# Mutating a minibinder against a putative pyridoxamine 5'-phosphate oxidase domain

The target is a Corynebacterium phocae protein annotated as containing a putative pyridoxamine 5'-phosphate oxidase domain. The binder is a 72-residue helical miniprotein.

Target sequence: MKPLALELVSALQLGNAIWFQRDPPFPSQVPHIFIIVGKMNDSFLCVHATSQIERSEQRIRGLCHTKDDPSKTYVVAGPEDSCLLSKTSLIDGNQVWALKAEELVEGYIKPAAGVAEPELLQRITGAIRKSDRHSPRVKKAVGSQF

Starting binder: DEERLRELEAILSGYLKELKAERERLQRMINSGESSPEEIAAQRAKADELLQKAFDTFGQIQELEEEMRRQQ

The two are predicted to dock like this:
């Protein structure tokens, strides 16, 4: 079973998503949707969606990881924007997870309902590139087919 | 139950082999430059469908494994 699960998860591509839950430092209280936004070496680059919008906005503005408006480093989107979202959610572009296939398998719950729309991916990629938290290599890898 | 699990694992393995083959074909179509955007889109959709089938099969395996645990 584990080799097949690893092979399946290793087949994830740009815009694919899974419901994912692991212990801290990940969002651990409930499963969250994780969206594949790129790949670097053996690691998938992922972002997650949270319903804790106001709290997340306050944290992002307070930390301010950009020389621009901190609101440009995250995306607020809902069901009208993406089949992946059941309610209005925030995707924090300052927080990109680098996860090997094994780590994705460990937290895997179930597949998401679809694939991230190109417009959503473009918004997420833009938010990531506005953040000063990421290396130039990460910024180049996000949004690129692999 | 053990027999059904083996059947589902074989089905999953088959979808993953098909997916690999269709993605390799997609890459050749892109690299050759001889395929139309419509042909490339159709091939990409075929690969996407196989990935979905693989995840669906994996979900069935997880459900069967949980049922087997409940029966001890």
């Amino acid at each position: 079973m584990k080799p097949l699960a690893l092979e399946l998860v290793s087949a994830l591509q740009l815009g694919n998503a899974i419901w994912f839950q692991r212990d801290p430092p990940f969002p651990s209280q409930v499963p969250h949707i994780f969206i594949i936004v790129g790949k670097m070496n053996d690691s998938f680059l992922c972002v997650h969606a949270t319903s804790q919008i106001e709290r997340s906005e306050q944290r992002i503005r307070g930390l301010c990881h950009t020389k621009d408006d901190p609101s440009k480093t995250y995306v607020v989107a809902g069901p009208e924007d993406s089949c992946l979202l059941s309610k209005t959610s925030l995707i924090d572009g300052n927080q990109v997870w680098a996860l090997k296939a094994e780590e994705l398998v460990e937290g895997y719950i179930k597949p998401a309902a679809g694939v991230a729309e190109p417009e959503l991916l473009q918004r997420i990629t833009g938010a990531i590139r506005k953040s000063d938290r990421h290396s130039p290599r990460v910024k180049k890898a996000v949004g690129s087919q692999f | 139950d053990e027999e059904r699990l083996r059947e589902l694992e074989a089905i999953l393995s088959g979808y993953l082999k098909e997916l690999k083959a269709e993605r390799e074909r997609l890459q050749r179509m892109i690299n050759s430059g001889e395929s139309s955007p419509e042909e490339i889109a159709a091939q990409r959709a075929k690969a996407d469908e196989l990935l979905q089938k693989a995840f669906d099969t994996f979900g069935q395996i997880q459900e069967l494994e949980e049922e087997m645990r409940r029966q001890q």

The site centers on the target's N-terminal stretch: M1, a helix carrying L4, A5, E7, L8 and A11, and a loop with L12, Q13 and L14. Nearby target residues include N16, I18, Y108, P111, V115 and, at the C-terminus, Q145. At the start, binder helix 1 meets this surface through E9, L12, L16 and R23, and helix 2 through F55, F58 and I61.

Every structure here, and every verdict on whether a mutation helps, hurts or preserves binding, is computed rather than measured. Each mutant is built on and compared with the baseline, meaning the best design so far. Mutations are always in the binder.

## 1. F55L

Variant F55L, scored against the target: essentially no predicted change in affinity. Binder F55, on helix 2, sits among target L8, L12, I18, Y108 and P111. Leucine gives up target L12 and Y108 but holds the rest. Meanwhile, binder F58 shifts from target Y108 to I109, and binder E63 forms a salt bridge with target K110. A smaller hydrophobe seems adequate here, perhaps helped by those adjustments. The baseline keeps F55.

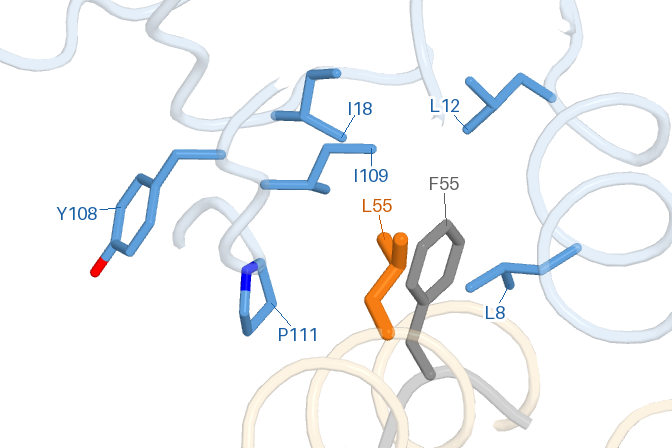
F55L near target L8, L12, I18, Y108 and P111, with the old side chain in gray, the new one in orange and target residues in blue. These views use one predicted model apiece and draw its polar contacts as dashes; the text goes by what most predictions agree on, which may be fewer bonds.

## 2. L12F, L51A, A54L

L12F with L51A and A54L is expected to lower affinity sharply. In the baseline, binder L12 rests against target L4, while binder L51 and A54 both graze target L8. The model cannot place the mutant reliably, so there are no new contacts to read. Added bulk at 12 and 54 could crowd the target helix, but the three mutations can't be separated.

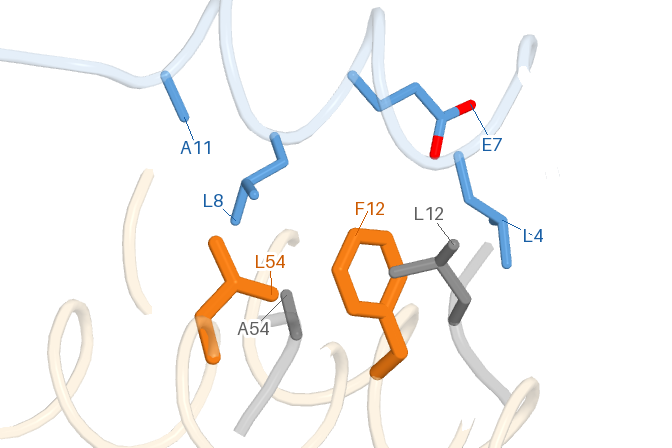
L12F and A54L beside target L4, E7, L8 and A11.

## 3. E9I

Per the model, E9I probably lowers affinity. Binder E9, on helix 1, lies against both M1 and L4 of the target, whereas isoleucine reaches only M1. Hydrophobic neighbors don't automatically call for a hydrophobic residue: the long, flexible glutamate may simply span this spot better than a branched side chain. E9 stays.

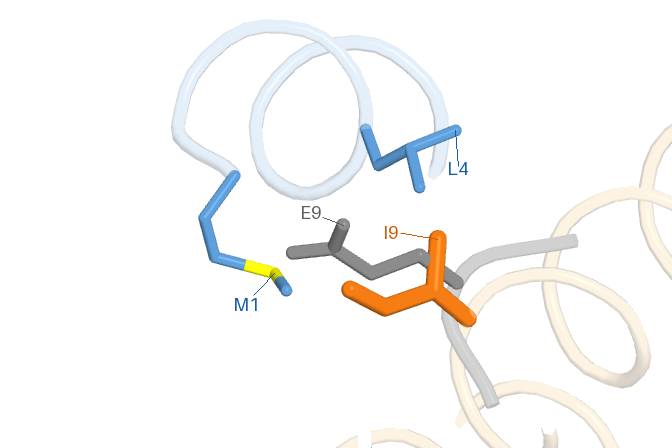
E9I next to target M1 and L4.

## 4. F55Y, F58V, Q62Y

Variant F55Y/F58V/Q62Y, scored against the target: a large predicted loss in affinity. No dependable complex emerges. Baseline F58 covers target M1, A5, L8 and Y108, which valine is probably too short to do. Tyrosine at 55 also brings a hydroxyl into nonpolar surroundings, while binder Q62 only skims target Y108 and I109 to begin with. Any of the three could contribute.

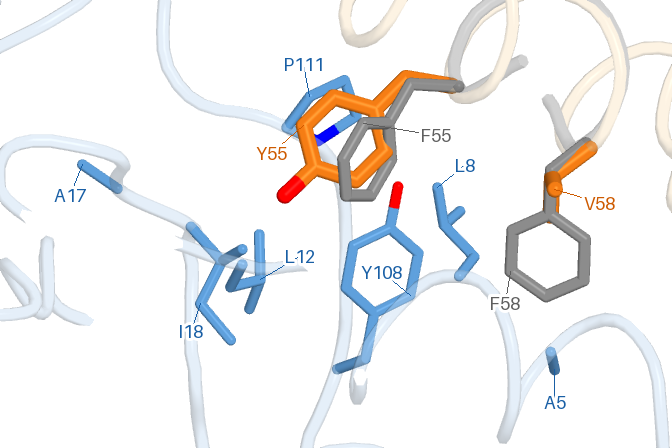
F55Y and F58V among target A5, L8, L12, I18, Y108 and P111.

## 5. R23Q

R23Q in the binder is expected to raise affinity. The helix 1 arginine hydrogen-bonds to the backbone of target A11 and leans on target A11 and Q13. Glutamine preserves the hydrogen bond and the Q13 contact. Binder L19 now settles against target A11, and binder R44 gains a hydrogen bond to the backbone of target L14. A shorter, neutral donor may let the neighboring residues seat better. This mutant becomes the baseline.

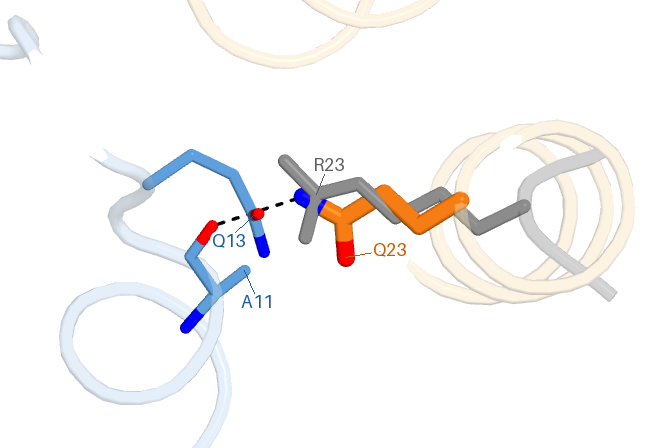
R23Q beside target A11 and Q13.

## 6. L16M, A54R, F55L

Per the model, L16M with A54R and F55L probably lowers affinity a great deal. The mutant's placement is too uncertain to interpret. In the baseline, binder L16 lies across target E7 and L8, and binder A54 just brushes target L8. F55L alone was tolerated in the starting design, so a long, charged arginine beside that target leucine is a reasonable suspect, though unproven.

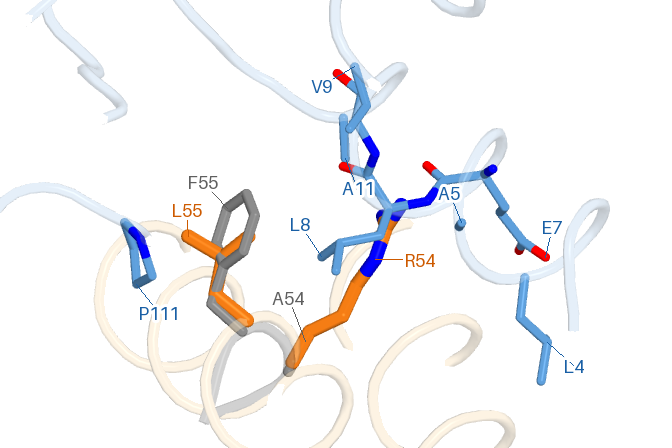
F55L and A54R, overlaid on the baseline's pose, near target L4, E7, L8, A11 and P111.

## 7. L16A, Q27K, L51S

Variant L16A/Q27K/L51S, scored against the target: a steep predicted drop in affinity. The model finds no convincing arrangement. Alanine removes most of the side chain covering target E7 and L8, and serine replaces a leucine loosely bordering target L8, A11, L12 and N16. Binder Q27 has only a glancing contact with target F146. Lost nonpolar surface on both helices is a plausible cause.

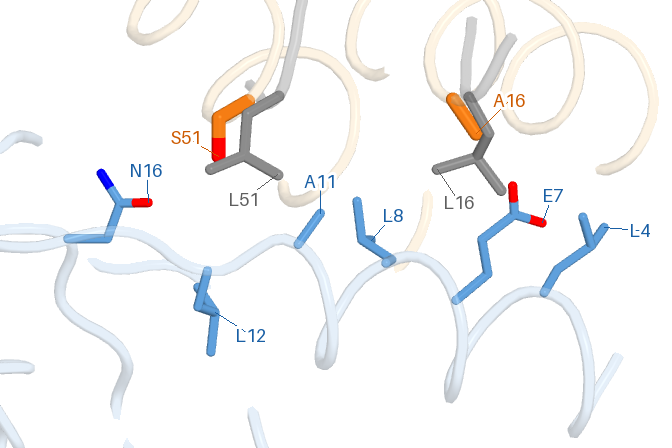
L16A and L51S around target E7, L8, A11, L12 and N16.

## 8. F55E

F55E in the binder is expected to lower affinity. Glutamate still meets target L8 and P111 but loses target L12 and Y108, and binder Q23 slips off target Q13. Leucine lost the same L12 and Y108 contacts without a predicted penalty, so the likelier problem is a carboxylate stripped of water in a hydrophobic patch. The baseline keeps F55.

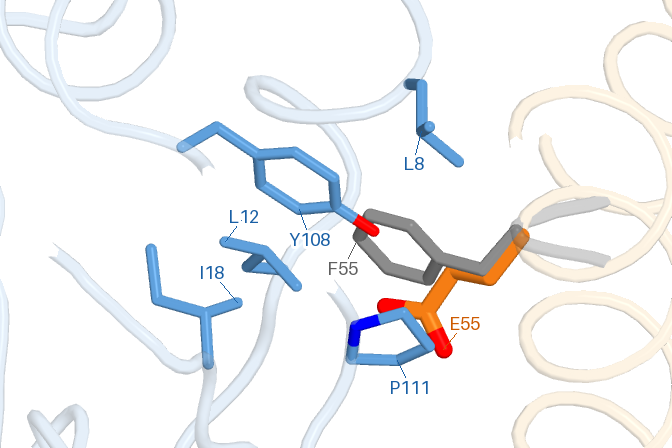
F55E among target L8, L12, I18, Y108 and P111.

## 9. E9D, R44M, L51M

Per the model, E9D with R44M and L51M probably lowers affinity substantially. The shorter aspartate keeps target L4 but loses M1. Methionine at 44 cannot make arginine's hydrogen bond to the target L14 backbone and only grazes target Q145.

There are gains: binder M51 fits more closely against target A11, L12 and N16, and binder F55 picks up target I18. However, binder L19 leaves target A11 and binder F58 leaves target M1. Extra packing in the middle apparently fails to offset the losses around it.

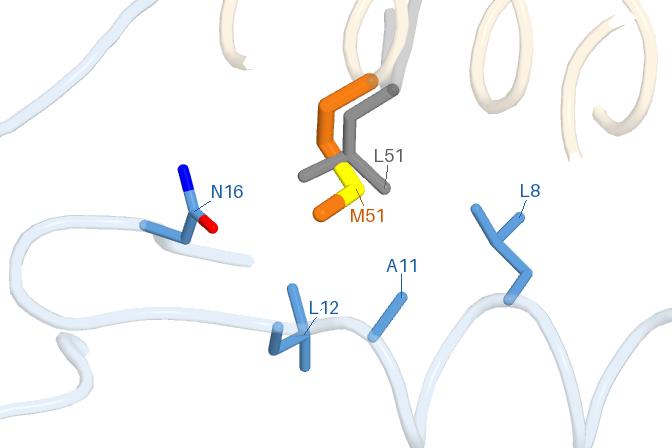
L51M facing target L8, A11, L12 and N16.

## 10. L16F, R44K, F55Y

Variant L16F/R44K/F55Y, scored against the target: a large predicted loss in affinity. No trustworthy binding geometry comes back. Binder positions 16 and 55 both touch target L8, so enlarging them together may overfill that area. Lysine keeps the charge at 44 but may not reproduce the bond to the target L14 backbone. F55Y also appeared in mutant 4, though neither case isolates it.

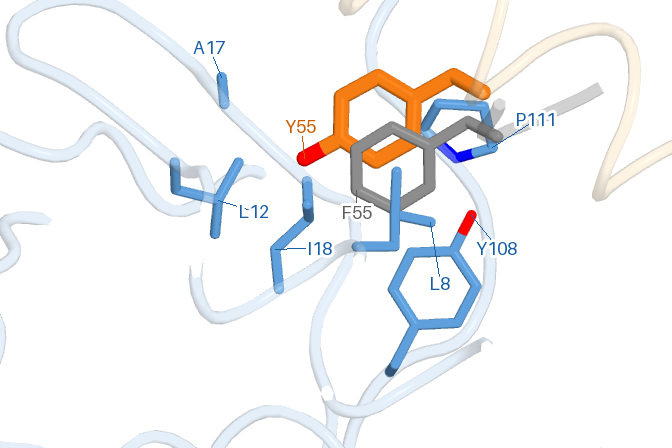
F55Y near target L8, L12, I18, Y108 and P111.

## 11. D48N, F55W, Q62V

D48N with F55W and Q62V is expected to lower affinity. Tryptophan retains target L8, L12 and P111 while trading Y108 for I18. Binder residue 48 moves from target V115 to a faint contact with Q13, and binder V62 meets target K110.

Binder L16 gains target L4, and binder L51 gains target A11 and Q13. Yet binder L19 loses target A11, binder Q23 loses target Q13, and binder R44 loses its backbone hydrogen bond. The larger ring seems to fit, but the combination may shift the binder away from useful contacts.

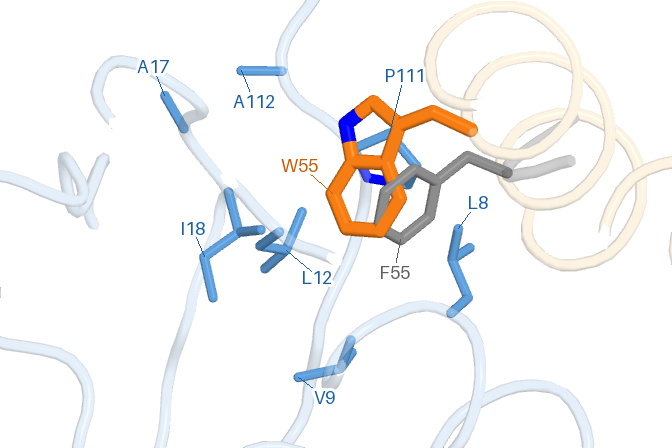
F55W among target L8, L12, I18, P111 and A112.

## 12. L16Y, L26F, R44I

Per the model, L16Y with L26F and R44I probably lowers affinity severely. The docking is too uncertain to supply contacts. Tyrosine may be too bulky against target E7 and L8, and isoleucine has no side-chain donor for the target L14 backbone. Binder L26 has no consistent target partner in the baseline, so its role is unclear.

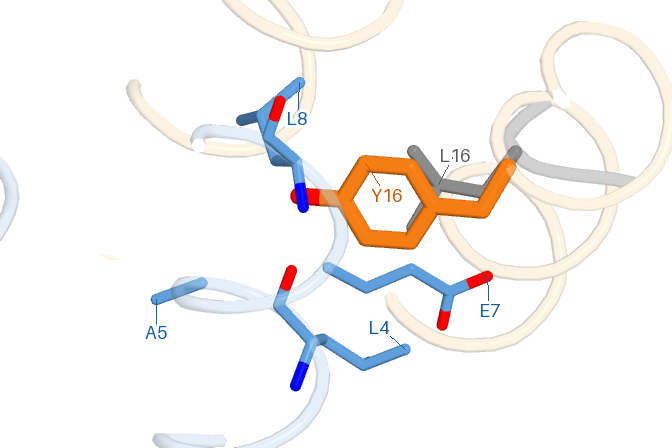
L16Y, overlaid on the baseline's pose, beside target L4, A5, E7 and L8.

## 13. D48W

Variant D48W, scored against the target: a predicted loss in affinity. On helix 2, aspartate touches target V115, and tryptophan extends this to target N16 and G114. Binder L51 also gains target L12, while binder R44 and Q52 add hydrogen bonds to target Q145 and the target A112 backbone, respectively. The contacts don't explain the loss, and they show that a busier interface need not be a better one. D48 stays.

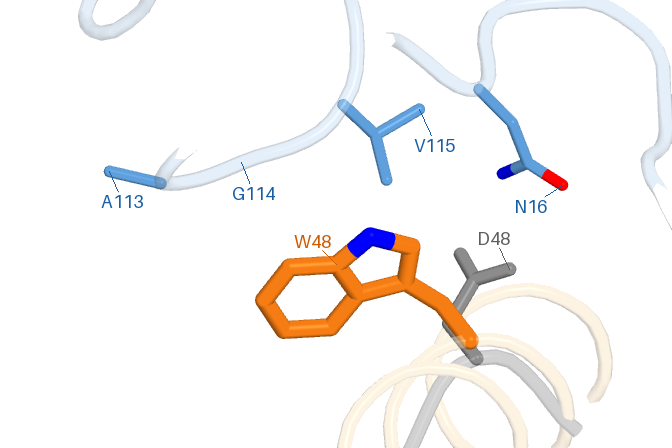
D48W near target N16, A113, G114 and V115.

## 14. Q62W

Q62W in the binder is expected to lower affinity. Glutamine, late in helix 2, only skims target Y108, whereas tryptophan makes full contact with it. Binder F55 gains target I18, but binder Q23 loses target Q13. The big ring might nudge the binder out of its preferred position, although the contacts give no clear reason. Q62 stays.

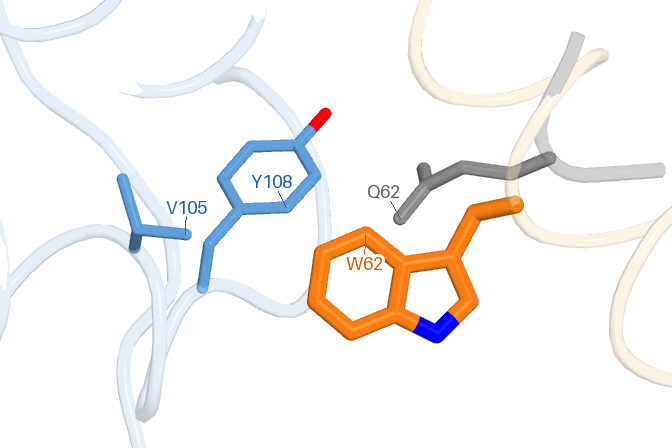
Q62W beside target V105 and Y108.

## 15. L12P, F55D, E65K

Per the model, L12P with F55D and E65K probably lowers affinity drastically. The mutant has no credible modelled position on the target. Proline is likely to distort helix 1 where it meets target L4, and aspartate puts a charge into the patch that disfavored glutamate. Binder E65 is only marginally in touch with target M1, so its charge reversal is a less obvious suspect.

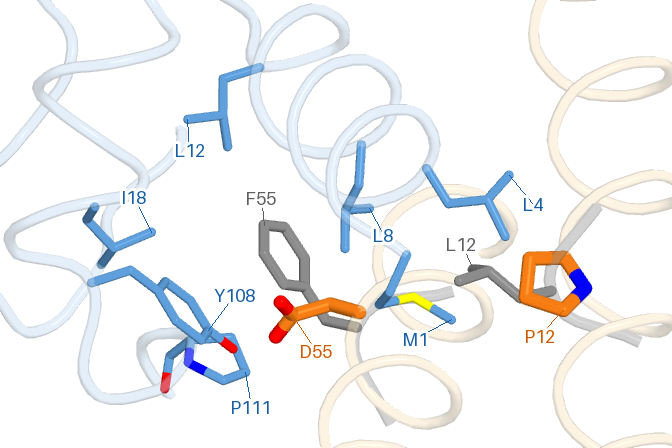
F55D and L12P, overlaid on the baseline's pose, near target M1, L4, L8, L12, Y108 and P111.

## 16. E9I, L16M, L26Q

Variant E9I/L16M/L26Q, scored against the target: a predicted loss in affinity. Methionine preserves leucine's contacts with target E7 and L8, and binder Q26 adds a hydrogen bond to target Q13. Isoleucine at 9 again fails to span target M1 and L4, this time keeping L4, and binder L19 loses target A11. E9I was unfavorable alone, so this result says little against the other two mutations.

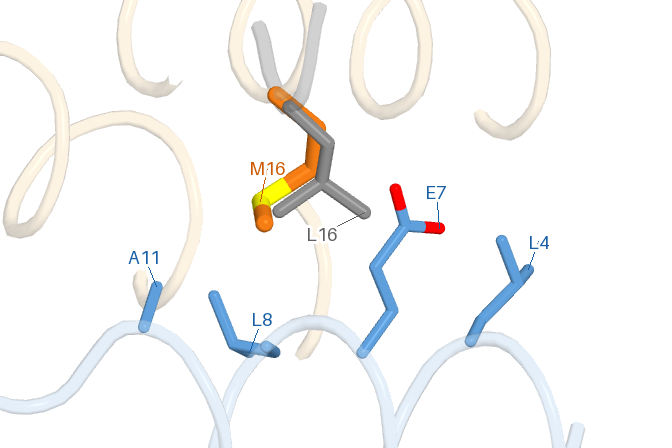
L16M beside target L4, E7, L8 and A11.

## 17. L19V, I30R, F58Y

L19V with I30R and F58Y is expected to raise affinity. Arginine at 30, on helix 1, keeps isoleucine's contact with target Q145 and adds a hydrogen bond to it. Tyrosine at 58 covers the same target residues as phenylalanine: M1, A5, L8 and Y108. The smaller valine at 19 eases off target A11, while binder L51 closes in on it.

Giving the target glutamine a polar partner is an appealing explanation, but no mutation here is tested alone. All three carry forward into the new baseline.

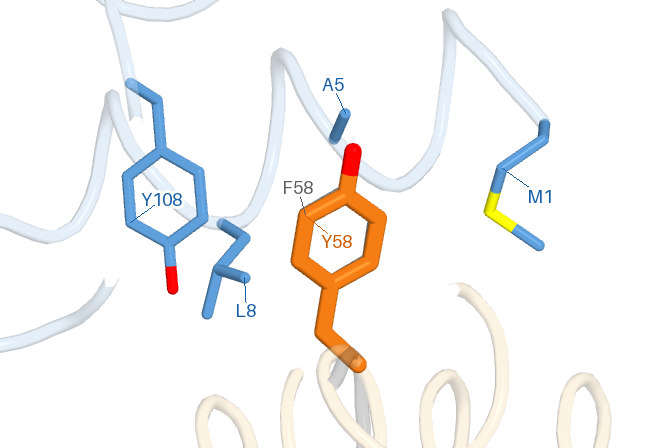
F58Y against target M1, A5, L8 and Y108.

## 18. S13D, F55V, Q62E

Per the model, S13D with F55V and Q62E probably lowers affinity by a wide margin. Binder S13 lightly touches target L4, and its replacement puts a negative charge near target E7. Valine at 55 holds only target L8 and P111, binder E62 has no lasting partner, and binder L51 loses target A11. Charge repulsion together with thinner hydrophobic packing could account for the drop.

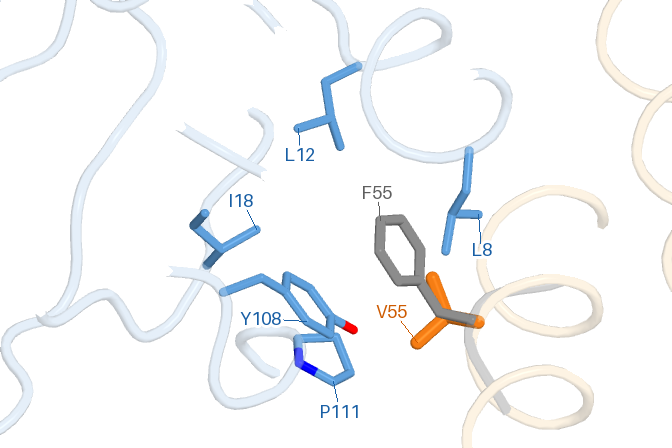
F55V among target L8, L12, I18, Y108 and P111.

## 19. L16E, V19T, R30F

Variant L16E/V19T/R30F, scored against the target: a large predicted loss in affinity. Glutamate at 16 still touches target L8 but sits close to the like-charged target E7. Threonine at 19 loses the light contact with target A11, and phenylalanine at 30 rests on target Q145 without the hydrogen bond. Binder E9 and I61 both lose target M1. As in mutant 18, an acid near target E7 is a plausible contributor among several.

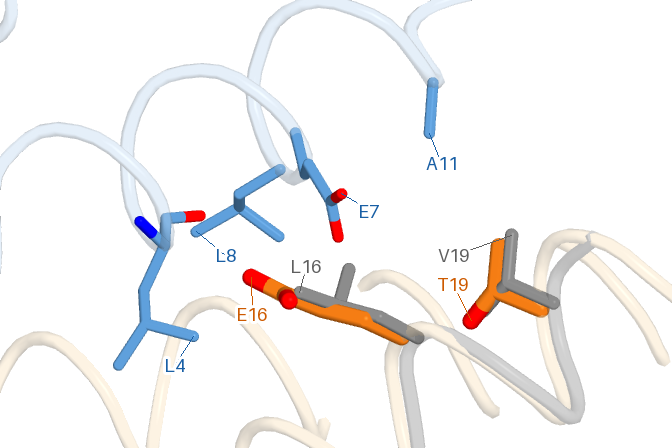
L16E and V19T beside target L4, E7, L8 and A11.

## The best design

The best design overall is mutant 17, which carries L19V, R23Q, I30R and F58Y. Its predicted affinity is far better than that of the starting binder, and its interface is modelled with confidence.

Final binder: DEERLRELEAILSGYLKEVKAEQERLQRMRNSGESSPEEIAAQRAKADELLQKAFDTYGQIQELEEEMRRQQ

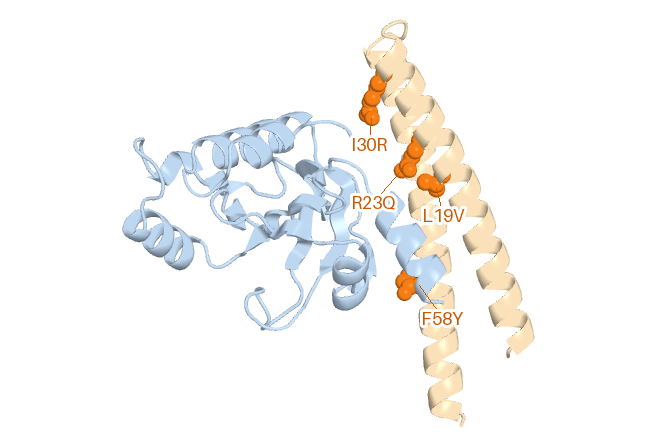
The final complex, with the target in pale blue, the binder in pale orange and side chains that differ from the start as orange spheres.

## What this target wants from a binder

The predictions favor a hydrophobic center around target L8. Binder position 55 suits phenylalanine, with leucine about as good in the starting design, and position 58 suits an aromatic ring reaching target M1, A5, L8 and Y108. Leucines at binder 12, 16 and 51 cover target L4, E7/L8 and A11, respectively, although their replacements were only tested in combinations. At the target's N-terminus, binder E9 is preferred over isoleucine, and binder I61 adds contact with target M1.

Around that center, the favored design uses hydrogen-bond donors: binder Q23 to the target A11 backbone, binder R44 to the target L14 backbone and binder R30 to target Q145. Of these, only Q23 is supported by a single mutation.

The predictions argue against an acid at binder 55 and against tryptophan at binder 48 or 62, even where it adds contacts. On the weaker evidence of combined mutations, they also disfavor acids at binder 13 or 16 near target E7, proline in helix 1, and either crowding or hollowing out the side chains around target L8.